# Side-chain swaps in a minibinder against a family 108 glycoside hydrolase

The target is a glycoside hydrolase family 108 protein from *Burkholderia gladioli*, or possibly one domain of it.

Target sequence: MNVTAKIDALIGREGGFSNDPNDRGNWYLGKLEGTMWGVTAAEARANGYLGAMKDMPRATAVAIYASRYWSRPKFDQIDAISTTLAEKLFDIGVNAGPATGVKFMQRALNVLNQGGKAFPDIAADGGIGPMTLAALQAFLQQRGGGWPSCSVRHDRRAAIGVLHRAGRAPSGERDVRVWLAT

Starting binder: MLTKEQREKYNALLEKYKDLPNKEFVKKVDKEAAKIFKDVSLKDLKSVFKFMIEKLAKVLISRGKR

Predicted complex (target, then binder):
Amino acid sequence: MNVTAKIDALIGREGGFSNDPNDRGNWYLGKLEGTMWGVTAAEARANGYLGAMKDMPRATAVAIYASRYWSRPKFDQIDAISTTLAEKLFDIGVNAGPATGVKFMQRALNVLNQGGKAFPDIAADGGIGPMTLAALQAFLQQRGGGWPSCSVRHDRRAAIGVLHRAGRAPSGERDVRVWLAT
Amino acid sequence: MLTKEQREKYNALLEKYKDLPNKEFVKKVDKEAAKIFKDVSLKDLKSVFKFMIEKLAKVLISRGKR
């Protein structure tokens, strides 16, 4: 909910249609297709928009950005564990790319795993996958939590526990001191 | 809740290795951070986790690509 509103404000600053032929992002499959709301034709086609770029609705761009900065990074799965953490990762992600904040989280988990005794080190690769989710769950279970409640599951695919999705995106300004060009 | 001493030790750690390339900086900082936070109580671990994520984001901005 608030994620959608934040994205809408963000893409409003990107402006409308751009077709500068010197911008490589305006070309798709050898055609000068342009960019709309900061979304390239390559990105638009990958997300199912097949119309002319100059006609792409703003709501379509909002959905594409939500995919890029929320759904594809799997921050909705983090949100089921901790809404506050998911919102922090989103804020870092819009400023520095989604992989950057995830790498920070993975490094922090490795630092806090008691030399691997509480749970094994994970790769700090910037992707949310089963090993990262398992490490986060083990961290909360081993160390206690002030975060949203979650159920422990036996399901092998979930690895550990069932995640409860509870939060909403915050309505306020994020920590603007985080600005990265990674 | 993080203690003043823990925050100061972590910040001093960042300063100690500030001139290293990013890859080596990260490796040394994280290894020593594990020692600083080894005995942190369960009630404080959430705040330590948040502190580390926020601080690492700030440090990356200040260092750029080294």
């Amino acid at each position: 909910m608030n994620v959608t509103a934040k994205i809408d404000a963000l893409i409003g600053r990107e402006g409308g249609f751009s077709n500068d032929p010197n911008d490589r992002g305006n070309w798709y499959l050898g055609k000068l297709e342009g960019t709309m709301w900061g979304v390239t034709a390559a990105e638009a086609r990958a997300n199912g928009y097949l119309g002319a770029m100059k006609d792409m609705p703003r709501a379509t761009a909002v959905a594409i950005y939500a995919s890029r900065y929320w759904s594809r990074p799997k921050f909705d799965q983090i949100d089921a564990i901790s809404t506050t953490l998911a919102e922090k990762l989103f804020d870092i992600g819009v400023n520095a790319g989604p992989a950057t904040g995830v790498k920070f989280m993975q490094r922090a988990l490795n630092v806090l795993n008691q030399g691997g005794k509480a749970f094994p080190d994970i790769a700090a690769d910037g992707g949310i996958g089963p090993m990262t989710l398992a490490a986060l769950q083990a961290f909360l279970q081993q160390r206690g939590g002030g975060w949203p409640s979650c159920s422990v599951r036996h399901d092998r695919r979930a690895a550990i526990g069932v995640l409860h999705r509870a939060g909403r995106a915050p309505s306020g300004e994020r920590d603007v001191r985080v600005w990265l060009a990674t | 809740m993080l203690t003043k001493e823990q925050r100061e030790k972590y910040n001093a750690l960042l300063e100690k290795y500030k001139d290293l390339p990013n890859k080596e900086f990260v490796k040394k900082v994280d290894k020593e951070a594990a020692k600083i936070f080894k005995d942190v109580s369960l009630k404080d671990l959430k705040s330590v986790f948040k502190f580390m994520i926020e601080k690492l984001a700030k440090v990356l901005i200040s260092r750029g690509k080294r």

All structures here are computed, so every effect on binding is a prediction rather than a measurement.

## Trial 1: K23D

Q: Binder K23, in helix 2, has no lasting target contact. Does K23D help binding, hinder it, or neither?

A: It helps, by prediction, and becomes the current lead. D23 also lacks a steady partner, but the binder repositions and its I61 meets target A96. The contacts don't clearly explain the gain.

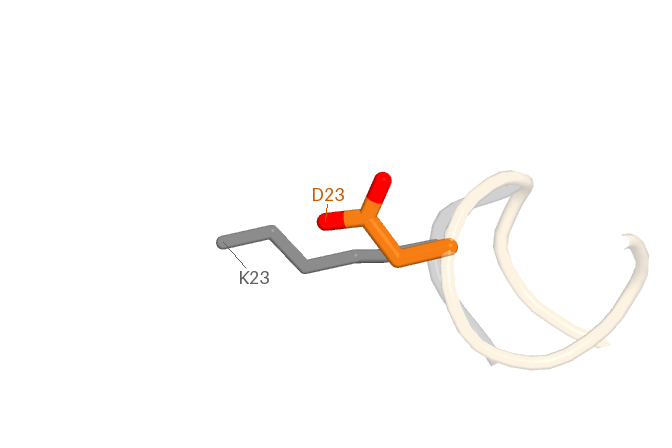
K23D, old side chain gray and new orange, with no target residue (otherwise blue) near enough to draw. The close-ups each come from a single predicted structure, whose polar contacts are dashed; the description keeps to bonds found in a majority of the models.

## Trial 2: V26Y

Q: Binder V26, in helix 2, rests against target R107. Is V26Y bad news?

A: No, predicted binding rises, and the swap stays. Y26 reaches target F104 as well as R107, probably because a ring covers more surface than valine. Binder D30 settles against R107, while I61 leaves target A96.

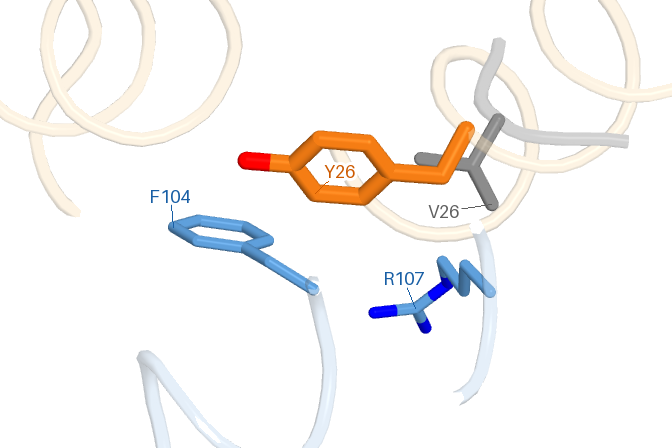
V26Y beside target F104 and R107.

## Trial 3: Y26F/K50R/M52F

Q: Binder Y26 touches target F104 and R107. In helix 3, K50 has no steady partner and M52 meets target A108, V111 and L112. Would I regret ordering Y26F/K50R/M52F?

A: Probably; predicted binding gets much worse. F26 keeps both contacts, but F52 loses L112 and R50 brings positive charge near target K88. The binder moves, and its E54 forms a salt bridge with K88. Repulsion or crowding could outweigh that, though no swap is isolated.

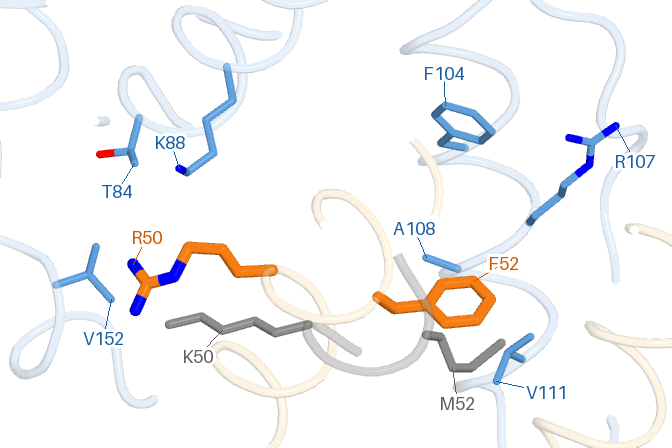
M52F and K50R with target residues including K88, A108 and V111.

## Trial 4: L45F

Q: Binder L45, in helix 3, lies against target L112 and F139. What's your verdict on L45F?

A: A large hindrance in the model. F45 keeps F139 but trades L112 for target R143. The rigid ring may fit poorly where leucine bridges these hydrophobic residues.

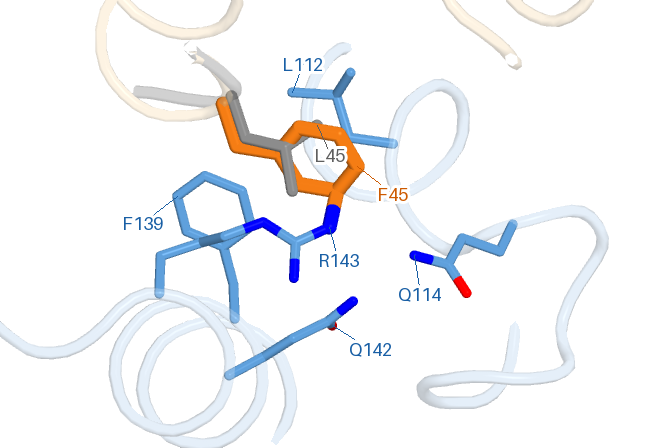
L45F near target L112, F139 and R143, with the old binder overlaid on the new pose.

## Trial 5: F49L

Q: Binder F49, in helix 3, nestles among target L85, M105, A108, L109, L112, L136 and F139. Real talk, is F49L bad news?

A: Yes, predicted binding suffers. L49 misses M105 and L136, suggesting that it underfills the pocket. The binder shifts, and a new hydrogen bond from its K50 to target T84 doesn't compensate.

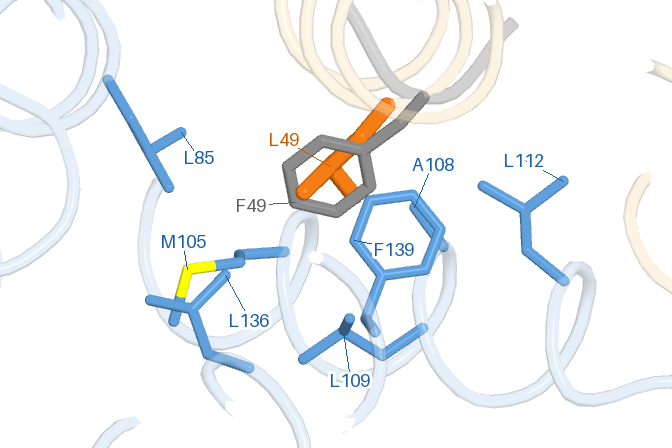
F49L among target L85, M105, A108, L109, L112, L136 and F139.

## Trial 6: F37L

Q: Binder F37, in helix 2, leans on target L112. Is F37L an order I'd regret?

A: Probably; computed binding gets worse. L37 still touches L112, so the contacts alone don't explain it. Leucine may bury less surface than the ring.

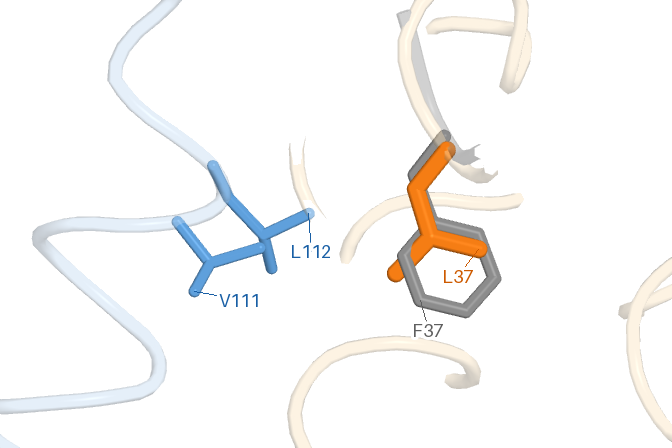
F37L by target V111 and L112, with the old binder overlaid on the new pose.

## Trial 7: F37H

Q: Binder F37 is still in place against target L112. Is F37H a help, a hindrance, or neither?

A: A large predicted hindrance, although H37 keeps that contact and binder E54 gains a salt bridge with target K88. Taken with F37L, this suggests the position needs both bulk and nonpolar character.

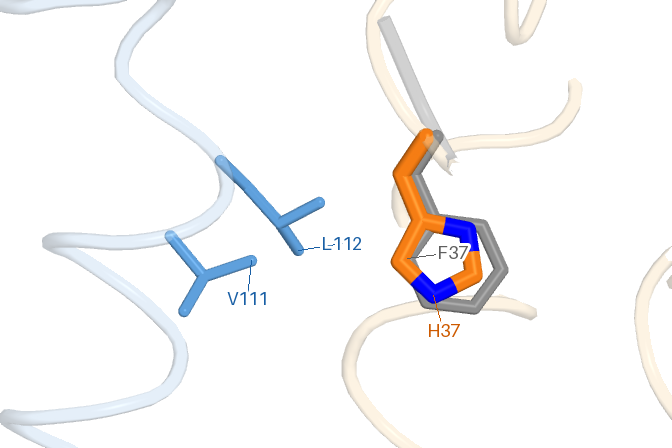
F37H by target V111 and L112.

## Trial 8: K50P

Q: Binder K50, midway along helix 3, has no regular partner. Does K50P spell trouble?

A: Yes, predicted binding falls sharply. P50 touches target V176 and W179 as the binder repositions. Proline cannot donate a backbone hydrogen bond, so it likely disturbs the helix right beside binder F49.

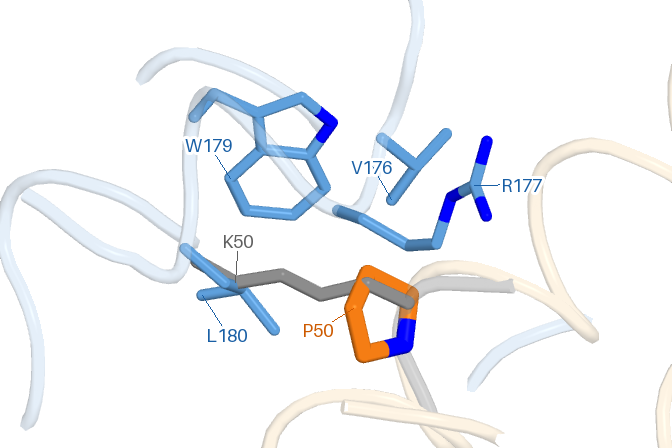
K50P near target V176 and W179, with the old binder overlaid on the new pose.

## Trial 9: A33V/L42P/V48G

Q: Binder A33, in helix 2, touches target V111. In helix 3, L42 meets target Q142 and G144, and V48 meets target L112. Would I regret A33V/L42P/V48G?

A: No, predicted binding improves greatly, making this the current lead. V33 meets target R107, P42 grazes target Q114 and G144, and G48 only brushes L112.

The binder reseats, giving up some contact with V111 and L112. Its N22 now hydrogen-bonds to the backbone of target A96, D23 forms a salt bridge with target K103, and F25 rests on target F104. These helix 2 contacts may explain the gain, but no single swap can take the credit.

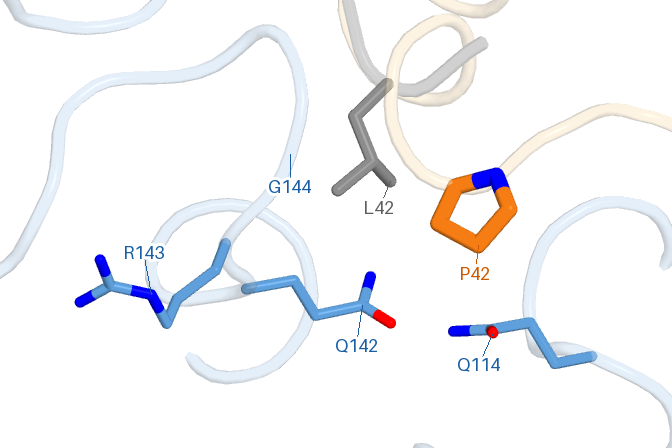
L42P near target Q114, Q142, R143 and G144.

## Trial 10: K43E

Q: Binder K43, early in helix 3, just grazes target G144. What's the verdict on K43E: help or hindrance?

A: Neither, really, in the prediction, so K43 stays. E43 skims target R143 and C150, and binder M52 slips off target V111. Charge probably matters little at this fringe position.

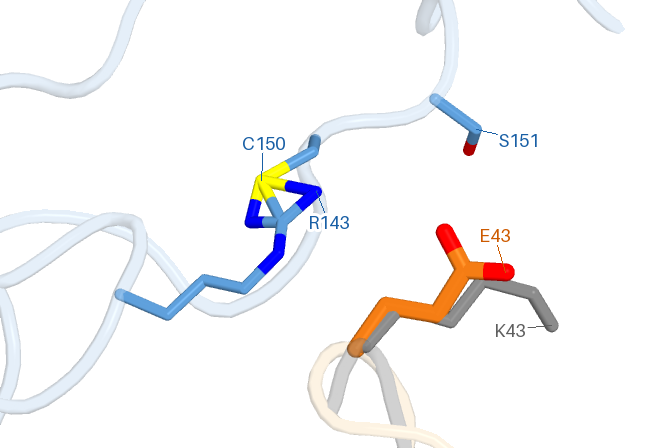
K43E near target R143 and C150, with the old binder overlaid on the new pose.

## Trial 11: L45V/M52L/E54H

Q: In binder helix 3, L45 touches target L112, Q114 and F139, M52 touches target A108 and V111, and E54 brushes target K88. Is L45V/M52L/E54H bad news?

A: Yes, modelled binding suffers badly. V45 loses Q114, L52 loses V111, and H54 meets target L180. Binder D23 also loses its salt bridge. Shorter side chains may loosen the fit, but the blame can't be divided.

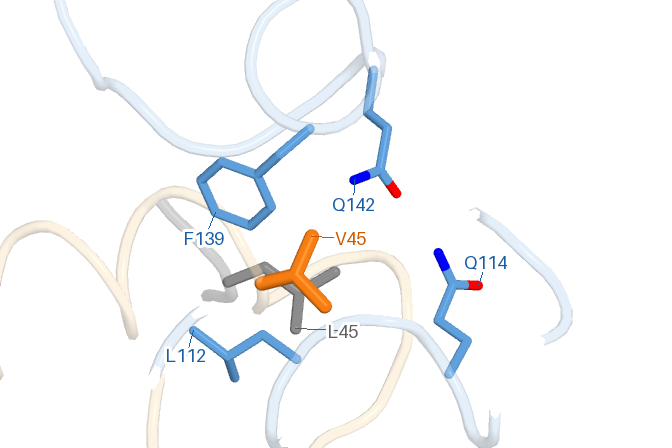
L45V near target L112, Q114 and F139.

## Trial 12: F49H

Q: Binder F49 fills its hydrophobic pocket, now also touching target W179. Would I regret ordering F49H?

A: Probably; predicted binding is much worse. The complex can't be modelled reliably, so H49's contacts are unknown. Burying a polar ring is likely costly, and with F49L this points to a need for nonpolar bulk.

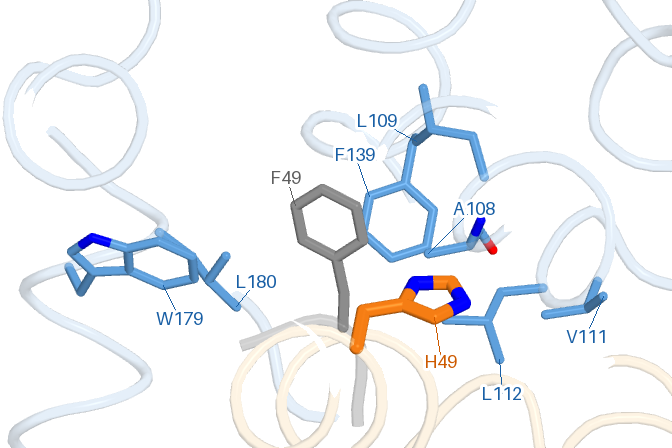
F49H overlaid on the earlier design's pose, near target A108, L109, L112, F139 and W179.

## Trial 13: S47M

Q: Binder S47, in helix 3, makes no lasting contact. Does S47M help or hinder?

A: Neither, really; predicted binding is about level, and S47 stays. M47 reaches target V176, while binder F49 loses target L136. Small gains and losses around the interface may cancel.

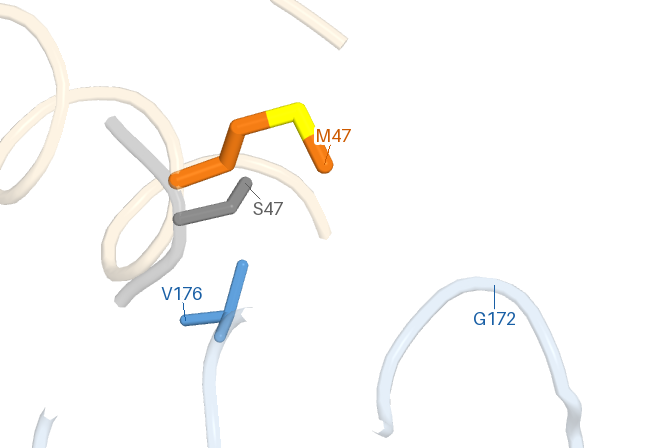
S47M near target G172 and V176.

## Trial 14: P42V

Q: Binder P42 lightly touches target Q114 and G144. Real talk, is P42V bad news?

A: Yes, predicted binding drops steeply. V42 grazes Q114 and target R143, but the binder moves, and its N22, D23 and F25 lose their partners. Proline suits the start of a helix and may set the binder's seating through backbone shape.

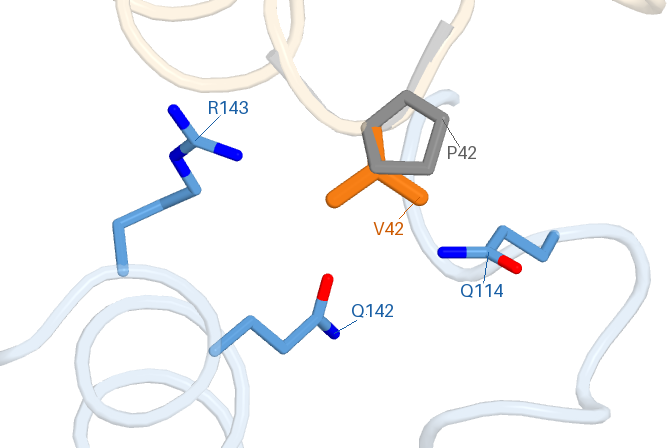
P42V near target Q114 and R143, with the old binder overlaid on the new pose.

## Trial 15: K50Q

Q: Binder K50 now lies against target W179. Is K50Q something I'd regret?

A: Not really; predicted binding is about unchanged, and K50 stays. Q50 keeps W179 and adds target W147. Positive charge seems dispensable here, and glutamine, unlike proline, suits mid-helix.

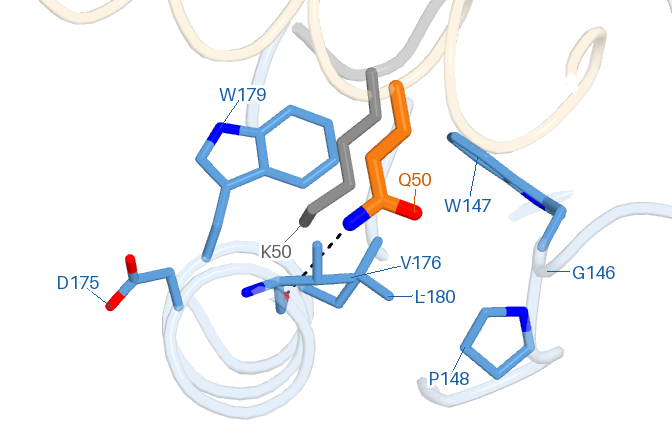
K50Q with target residues including W147 and W179.

## Trial 16: E54L

Q: Binder E54 makes only glancing contact with target K88. Your verdict on E54L?

A: A large hindrance, by prediction. L54 contacts target K88, W179 and L180, but the binder shifts and its N22, D23 and F25 contacts vanish. The new hydrophobic contact may pull it from a better seating.

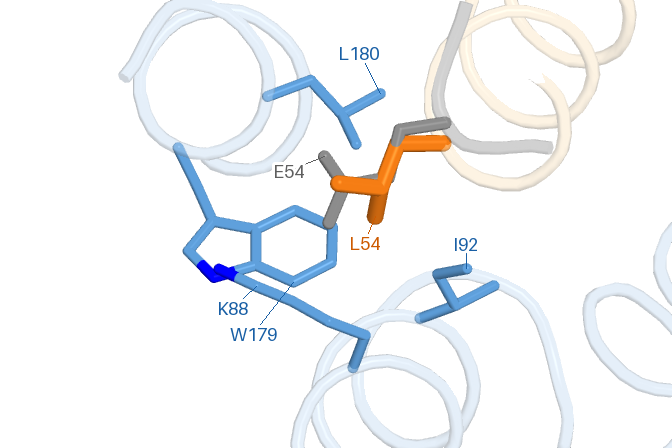
E54L near target K88, W179 and L180, with the old binder overlaid on the new pose.

## Trial 17: D30A/K38A/K50E

Q: Binder D30, in helix 2, forms a salt bridge with target R107, loop residue K38 has no steady partner, and K50 touches target W179. Is D30A/K38A/K50E bad news?

A: Yes, predicted binding suffers heavily. A30 touches R107 and target F104 but cannot pair charges, A38 stays unengaged, and E50 hydrogen-bonds to target S82. The binder moves, again losing its N22, D23 and F25 contacts. The missing salt bridges are plausible causes, though no swap is isolated.

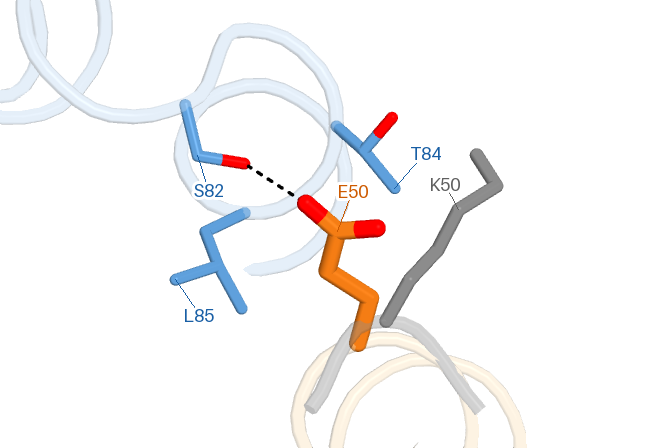
K50E near target S82, T84 and L85, with the old binder overlaid on the new pose.

## What this target wants

The best design comes from trial 9 and carries K23D/V26Y/A33V/L42P/V48G. Its interface is confidently modelled, and its predicted binding is far better than the starting binder's.

Final binder: MLTKEQREKYNALLEKYKDLPNDEFYKKVDKEVAKIFKDVSPKDLKSGFKFMIEKLAKVLISRGKR

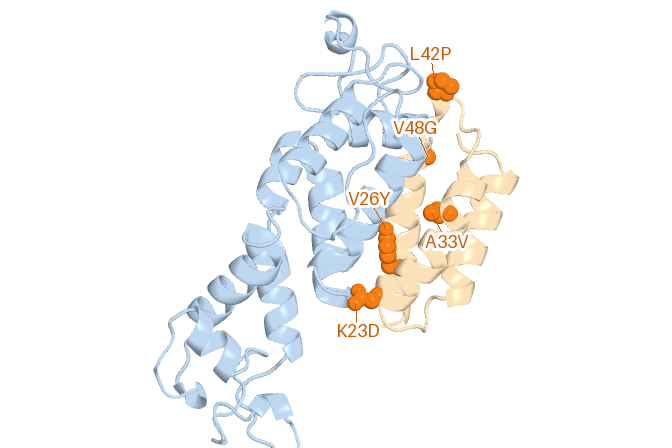
The final complex, target pale blue and binder pale orange, with changed side chains as orange spheres.

The predictions favor a hydrophobic helix 3, with binder F49 filling the pocket around target M105, L109 and F139, and L45 against target L112. On helix 2, they favor aromatic rings at binder 26, beside target F104, and at 37, beside target V111 and L112. The best model also pairs the binder's acidic D23 and D30 with target K103 and R107.

Proline is favored over valine at binder 42, while 43, 47 and 50 tolerate the swaps to glutamate, methionine and glutamine, respectively. The predictions argue against smaller or polar side chains at 37 and 49, phenylalanine at 45, proline at 50 and leucine at 54. Extra contacts do not appear to pay when they come at the expense of helix 2's hold on target A96, K103 and F104.